An exposed β-strand poses a double chemical problem: its backbone needs hydrogen-bond partners, while its side chains need suitable neighbors. Here the target was immunity protein 50 of a polymorphic toxin system from Kribbella, and the site mixed aromatic, aliphatic and charged groups.

Target sequence: MARWRRRRAHDVSHESITAPTRPTEIVGVTVDPRHDLASGGTGLFEFWTDQGVPVYLHDMELTSVEVRPVERVVVVKFEYTEPSWTPAAAAATPVVQMRFEGVTVRWWNQEAAVPVKVLGQVEDFEYDGVQGFKLTTYAAILEFSATRLAITVEGRR

Starting binder, a 93-residue miniprotein: MSLAERFKELAEEFKEEVSEKAGPLGIGVTASYKENPDGSPVLSRSYQFNENVTDPEDANEIWDEIMEAREEVAEEFVRLYEESEEEEEEEEE

Backbone model:
Amino acid sequence: MARWRRRRAHDVSHESITAPTRPTEIVGVTVDPRHDLASGGTGLFEFWTDQGVPVYLHDMELTSVEVRPVERVVVVKFEYTEPSWTPAAAAATPVVQMRFEGVTVRWWNQEAAVPVKVLGQVEDFEYDGVQGFKLTTYAAILEFSATRLAITVEGRR
Amino acid sequence: MSLAERFKELAEEFKEEVSEKAGPLGIGVTASYKENPDGSPVLSRSYQFNENVTDPEDANEIWDEIMEAREEVAEEFVRLYEESEEEEEEEEE
């Protein structure tokens, strides 16, 4: 009966089902930063890199923002700038780079202020469960989507 | 002119310069001067992107020019503030 007036059911399943939008792929970590959001936590940027460095973004400053909307890339760097807030395991590599790829930027606001203060402490990092991100610091808001995020650590330059 | 007027002029000049370049990329630009509650000055710059950034032949070069202008206006903002602090100290003496 079901075969008489339509294509086979498996033919339809091969062609018609669109996979759900995949969550952003995150690499370079042993504890995914999205874990806190899924668990209802308040530390949105608490994670560990695959180099064994603990990252507590609320103790760090946003020190570099590179937005390349044509190349679909966003690179941000956070830095432990206060020795008393720097974990011992992060002392040799106090810079965390987050490189986002497959980016679509929606909104970017950046403030310049004087005198020099701690301007880029992280307030929030929102994730919509798919590919949407919103990074909020005292001096910046950056809203974007991304398909991939690569996290690495570096020494101070 | 007043320092606040100088900062507002700087923000408007940045907005005018980069909006002409940003329009073909599908990017809206705003810029404004504001003060924190403690009176310290802030230069705010915002970029609103259309969902599909137009991809003209020189889009990367245009974006790099916008980013250079962004750095230059921030440097001038700091310079104006530092000069105003020196002038105020001299007048109070």

The binder's second strand paired with target residues R106 to A112, while its second helix lay across target V67 to E71, W108 and A112 to V114. Every structure and every effect on binding described here came from computation, not experiment. Each variant was built on the baseline, the best design up to that point, and compared with it. Mutations always refer to the binder.

## Variant 1: P41I, Y47D

On the second strand, P41 rested against target V114, and Y47 both paired backbones with target W108 and packed against it. The modelled interface deteriorated sharply, and no reliable pose emerged. Replacing an aromatic ring with a charge beside tryptophan was plausibly costly, though P41I may have contributed.

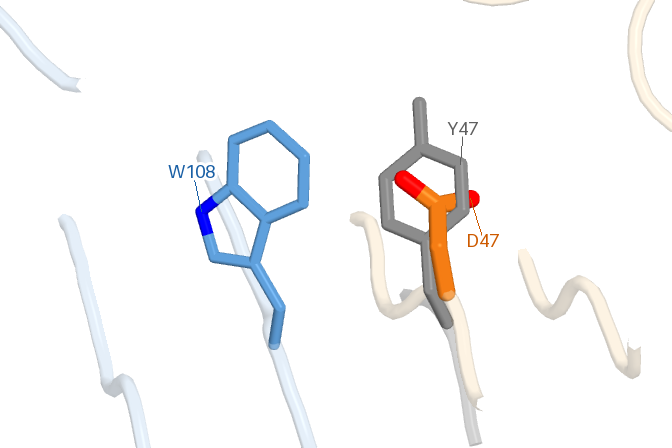
Y47D near target W108, overlaid on the baseline pose, with the old side chain gray, the new one orange and target residues blue. These views use one predicted model apiece and draw its polar contacts as dashes; a bond that most other predictions lack is treated as absent in the text.

## Variant 2: M67F, R70M

Helix residues M67 and R70 both leaned on target W108. The pair of mutations was predicted to impair binding severely. F67 still touched the tryptophan, but M70 made no lasting target contact. The rigid ring may have fitted less well than flexible methionine, although neither mutation was tested alone.

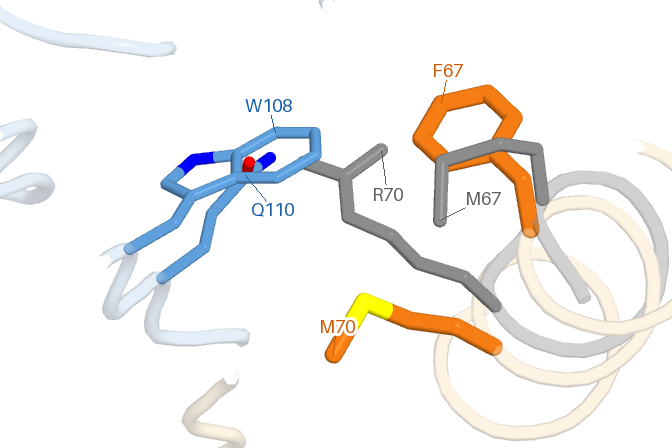
M67F and R70M with target W108 and Q110.

## Variant 3: R45I, F49Y

Strand residue R45 made backbone hydrogen bonds to target N109 and Q110. F49 paired with target R106 and packed against P69, V105 and R106. The modelled interface deteriorated. Both replacements kept these contacts, leaving the loss unexplained, though tyrosine's hydroxyl might have suited a largely nonpolar patch poorly.

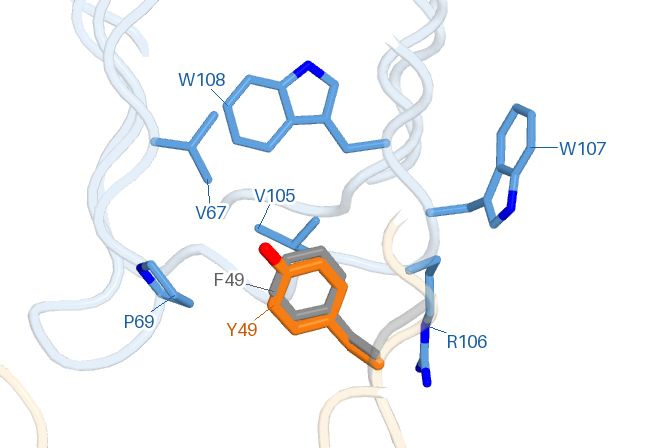
F49Y among target V67, P69 and V105 to W108.

## Variant 4: L43G, D64E

L43 paired backbones with target A112, and D64, on the helix, formed a salt bridge with target R68. These mutations were predicted to impair binding. G43 kept the backbone bond, while E64 lost the bridge. Glycine's flexibility could have loosened the strand, but the two effects were not separated.

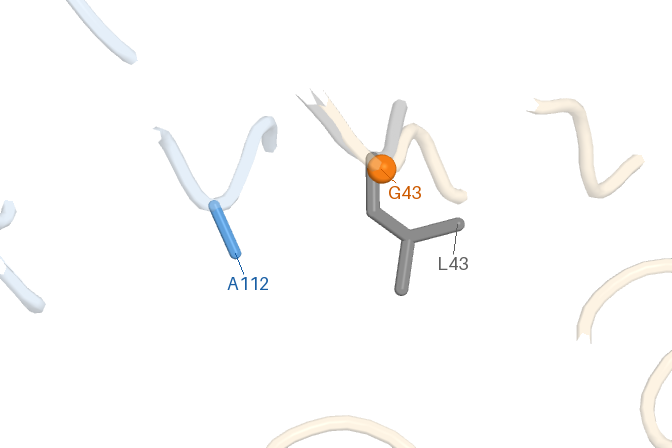
L43G beside target A112.

## Variant 5: F49V, F77L

F49 covered target P69, V105 and R106, while helix residue F77 lay on target A112 and A113. A large deterioration of the modelled interface followed, with no dependable pose. Shrinking both rings probably removed nonpolar packing at opposite ends of the site.

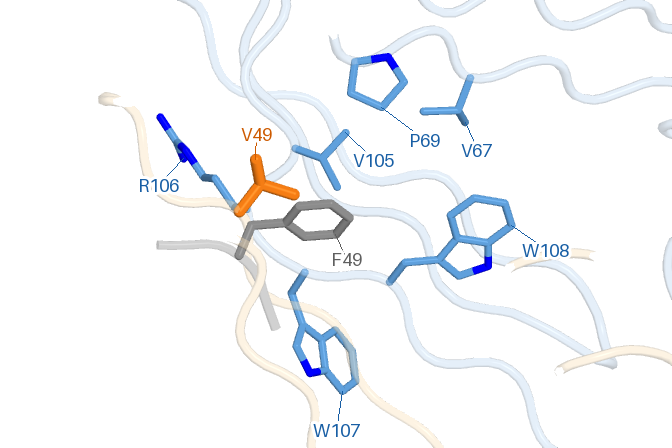
F49V with target V67, P69 and V105 to W108.

## Variant 6: K34E, R70I

K34, on the first strand, formed a salt bridge with target E111, and R70 packed against target W108. Predicted binding was greatly impaired. E34 put a negative charge near E111, and I70 only grazed W108. Turning attraction into repulsion was a likely cause, possibly compounded by the change in the helix.

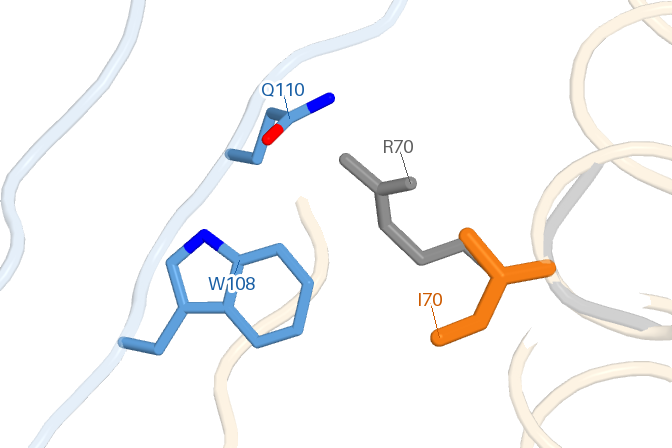
R70I near target W108 and Q110.

## Variant 7: S44K, N60F, D64Y

Strand residue S44 hydrogen-bonded to target N109. On the helix, N60 touched target V70 and E71, and D64 bridged to target R68. The modelled interface deteriorated badly, and the binder could not be placed with confidence. Bulkier side chains may have crowded these polar spots, but no single mutation could be blamed.

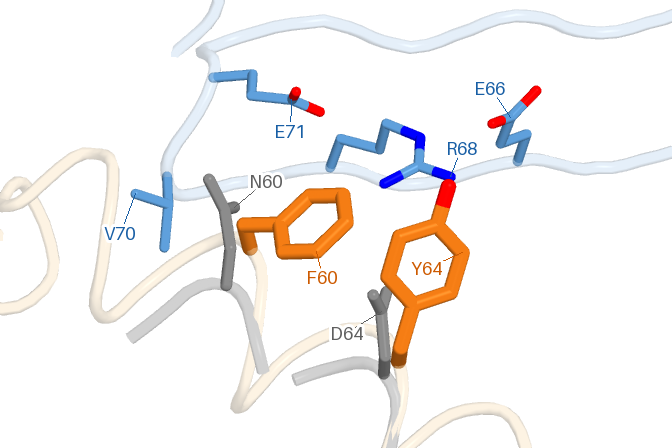
N60F and D64Y overlaid on the baseline pose, near target E66, R68, V70 and E71.

## Variant 8: L43I, N60H, D64E

L43 paired with target A112, N60 touched target V70 and E71, and D64 bridged to target R68. The modelled interface was essentially unchanged, and the baseline stood. I43 kept its backbone bond, H60 hydrogen-bonded to E71, and E64 again lost the bridge. Either that bridge mattered little or the other mutations compensated, which pointed tentatively to glycine as the liability in variant 4.

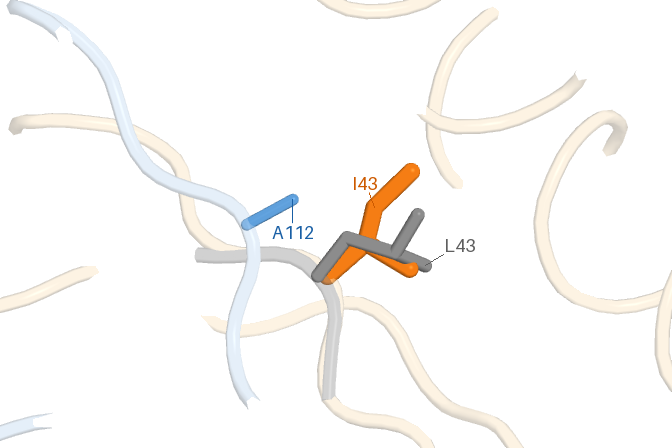
L43I beside target A112.

## Variant 9: R45W, F49M

R45 bonded through its backbone to target N109 and Q110, and F49 sat on target P69, V105 and R106. The mutations were predicted to impair binding. W45 kept its bonds and added packing against target E111 and A112. M49 kept its backbone bond but stopped packing against R106, suggesting that the missing ring outweighed any gain.

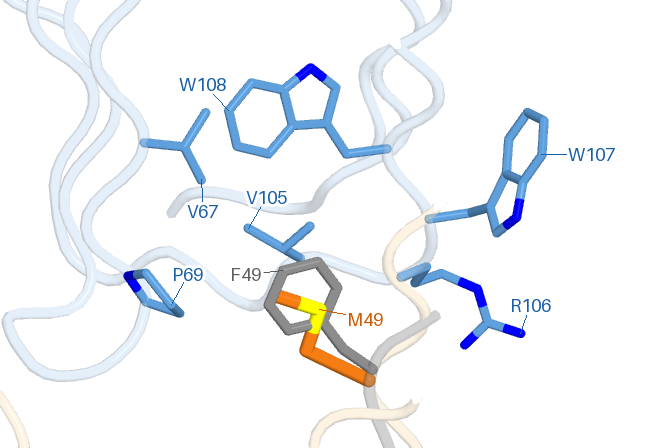
M49 replacing F49 among target V67, P69 and V105 to W108.

## Variant 10: P41G, R45K, W63H

P41 touched target V114, and R45 bonded to target N109 and Q110. Helix residue W63 hydrogen-bonded to the backbone of target V67 and packed against V67, P69 and W108. The modelled interface deteriorated greatly, leaving no trustworthy pose. Histidine probably could not fill the indole's space, and glycine may also have slackened the strand.

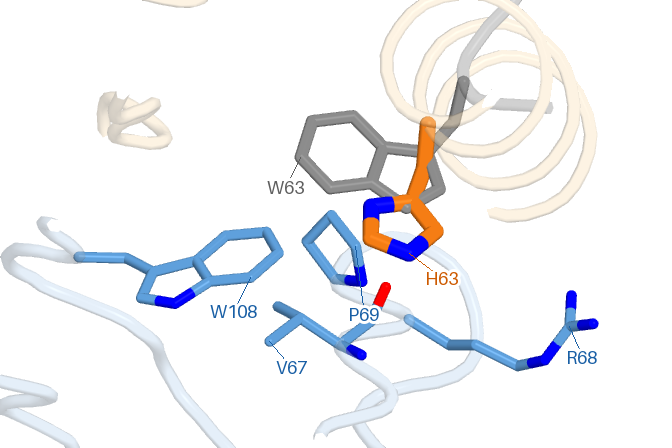
W63H overlaid on the baseline pose, with target V67, R68, P69 and W108.

## Variant 11: R45F, N60R

R45 made backbone bonds to target N109 and Q110, while N60 lay against target V70 and E71. The modelled interface improved, and both mutations entered the baseline. R60 kept the packing and added a salt bridge to E71, despite the like charge of target R68 nearby. F45 retained only the Q110 bond, while binder S46 and R70 lost their packing on target W107 and W108, respectively. The new charge pair offered the simplest explanation, though phenylalanine might also have stabilized the strand.

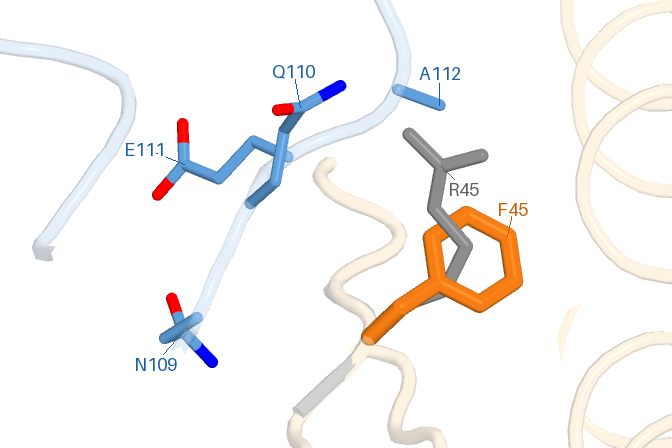
R45F alongside target N109 to A112.

## Variant 12: F49M, R60Q, F77M

In the new baseline, F49 engaged target P69, V105 and R106, R60 bridged to target E71, and F77 covered target A112 and V114. Binding was predicted to be heavily impaired. M49 lost both its contacts with R106, Q60 touched only target V70, and M77 lay on A112 and A113. Gains elsewhere, including a hydrogen bond from binder R70 to target Q110, apparently could not offset losing the rings and the charge.

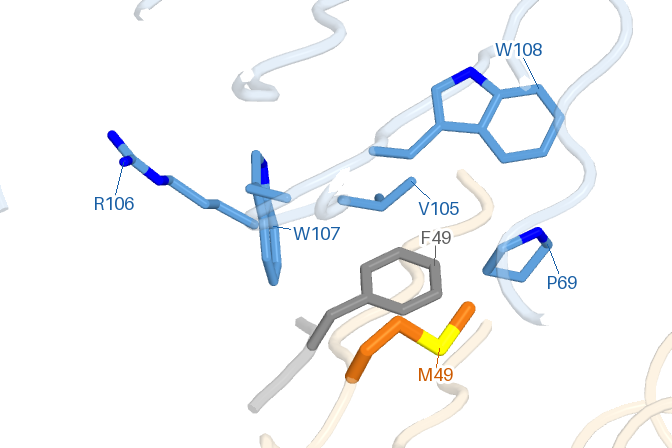
F49M with target P69 and V105 to W108.

## Variant 13: F45L, W63L

F45 paired with target Q110, and W63 contacted target V67, P69 and W108. The modelled interface deteriorated steeply. L45 regained the backbone bond to target N109, but L63 merely brushed P69 and V70, and binder R60 stopped packing against target E71. Leucine lacks tryptophan's breadth and its hydrogen-bond donor, making W63L the likelier cause.

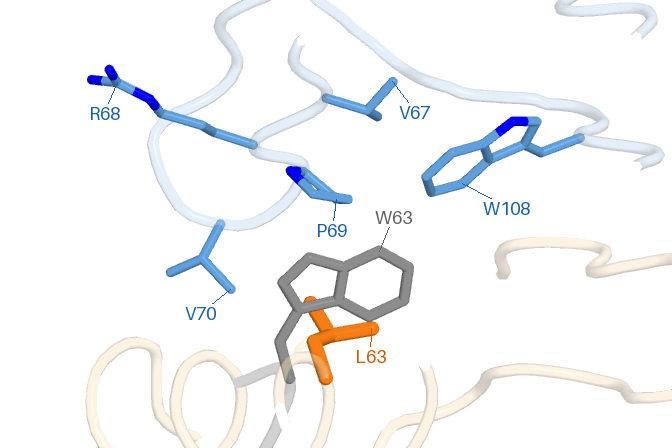
W63L among target V67 to V70 and W108.

## Variant 14: S46G, T54E, R70W

Strand residue S46 hydrogen-bonded to target N109, loop residue T54 had no consistent target contact, and R70 skimmed target W108 and Q110. The combination was predicted to impair binding drastically and gave no convincing pose. Glycine may have weakened the middle of the strand, or the added tryptophan may have crowded the target.

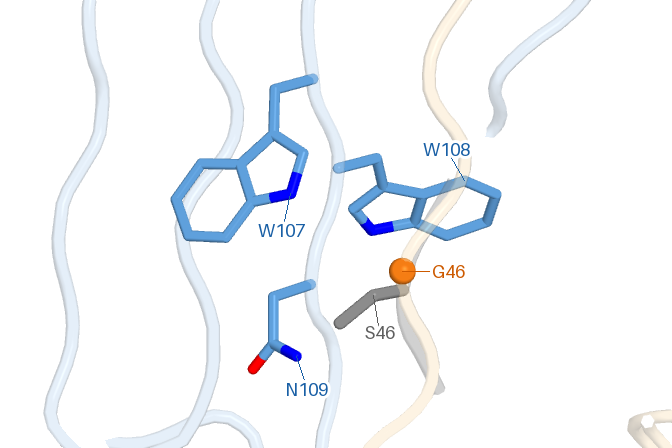
S46G overlaid on the baseline pose, beside target W107, W108 and N109.

## Variant 15: L43N, F45V, R60M

L43 and F45 paired with target A112 and Q110, respectively, while R60 bridged to target E71. Again the modelled interface deteriorated sharply. Both backbone bonds survived, and binder P41 gained one to target V114. However, M60 touched only target V70, and binder F49 stopped packing against target R106. The lost salt bridge and a polar residue at position 43 were both plausible causes.

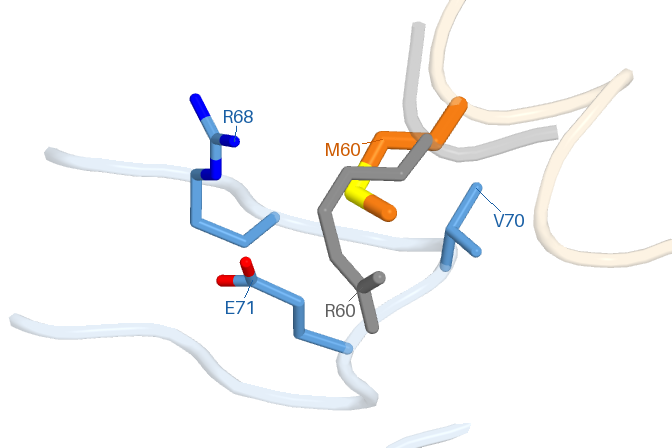
R60M near target R68, V70 and E71.

## Variant 16: G28T, P41K, R70Q

Neither G28, on the first strand, nor P41 held a persistent target contact in this baseline, and R70 only grazed target W108 and Q110. These mutations were predicted to improve binding, and all were kept. K41 paired backbones with target V114 and packed against it, while binder Y81 gained contact with target P115. T28 remained without a steady contact, and Q70 touched the target as lightly as arginine had. Lysine supplies a backbone NH that proline lacks, which may have favored longer strand pairing, and threonine may have steadied the binder's own sheet. Neither effect was isolated.

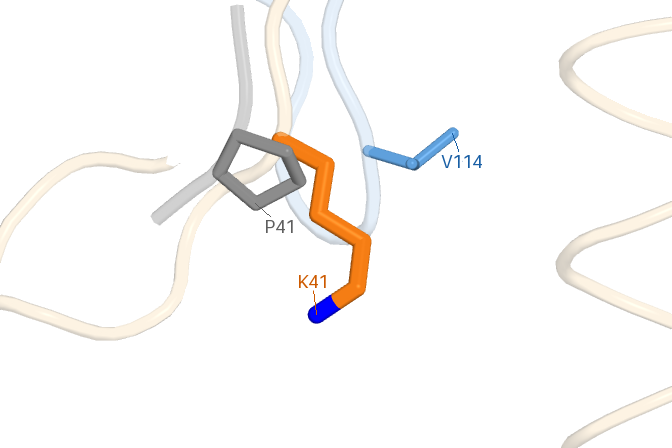
P41K beside target V114.

## What the predictions favor

Variant 16 was the best design overall. It carried G28T, P41K, R45F, N60R and R70Q, and its confidently modelled interface was greatly improved over the start.

Final binder: MSLAERFKELAEEFKEEVSEKAGPLGITVTASYKENPDGSKVLSFSYQFNENVTDPEDAREIWDEIMEAQEEVAEEFVRLYEESEEEEEEEEE

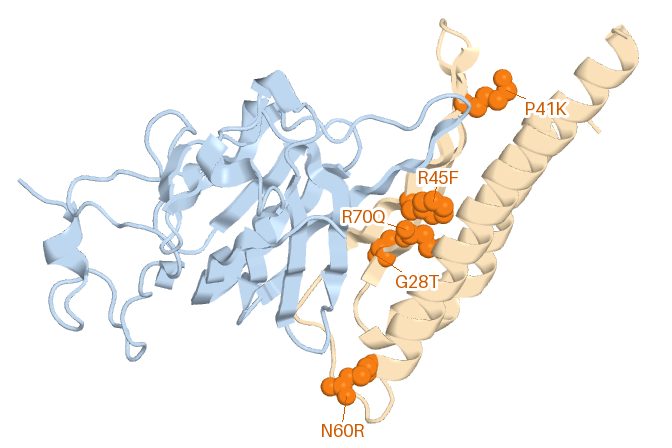
The final complex, with the target pale blue, the binder pale orange and side chains that differ from the start as orange spheres.

The predictions favored a binder strand, positions 41 to 49, paired along target R106 to V114. The best model had lysine at 41, a branched nonpolar residue at 43, phenylalanine at 45, and small serines at 44 and 46 bonding to target N109. Large nonpolar groups carried the packing: binder F49 on target P69, V105 and R106; binder Y47, W63 and M67 around target W108; and binder F77 and Y81 over target A112 to P115. A long positive side chain at 60 suited target E71, while polar glutamine was accommodated at 70.

The predictions disfavored variants with glycine in the pairing strand, smaller replacements for F49, W63 or F77, acid at 34 or 47, or a nonpolar residue at 70. Because mutations always came in groups, each single-position preference remained an inference.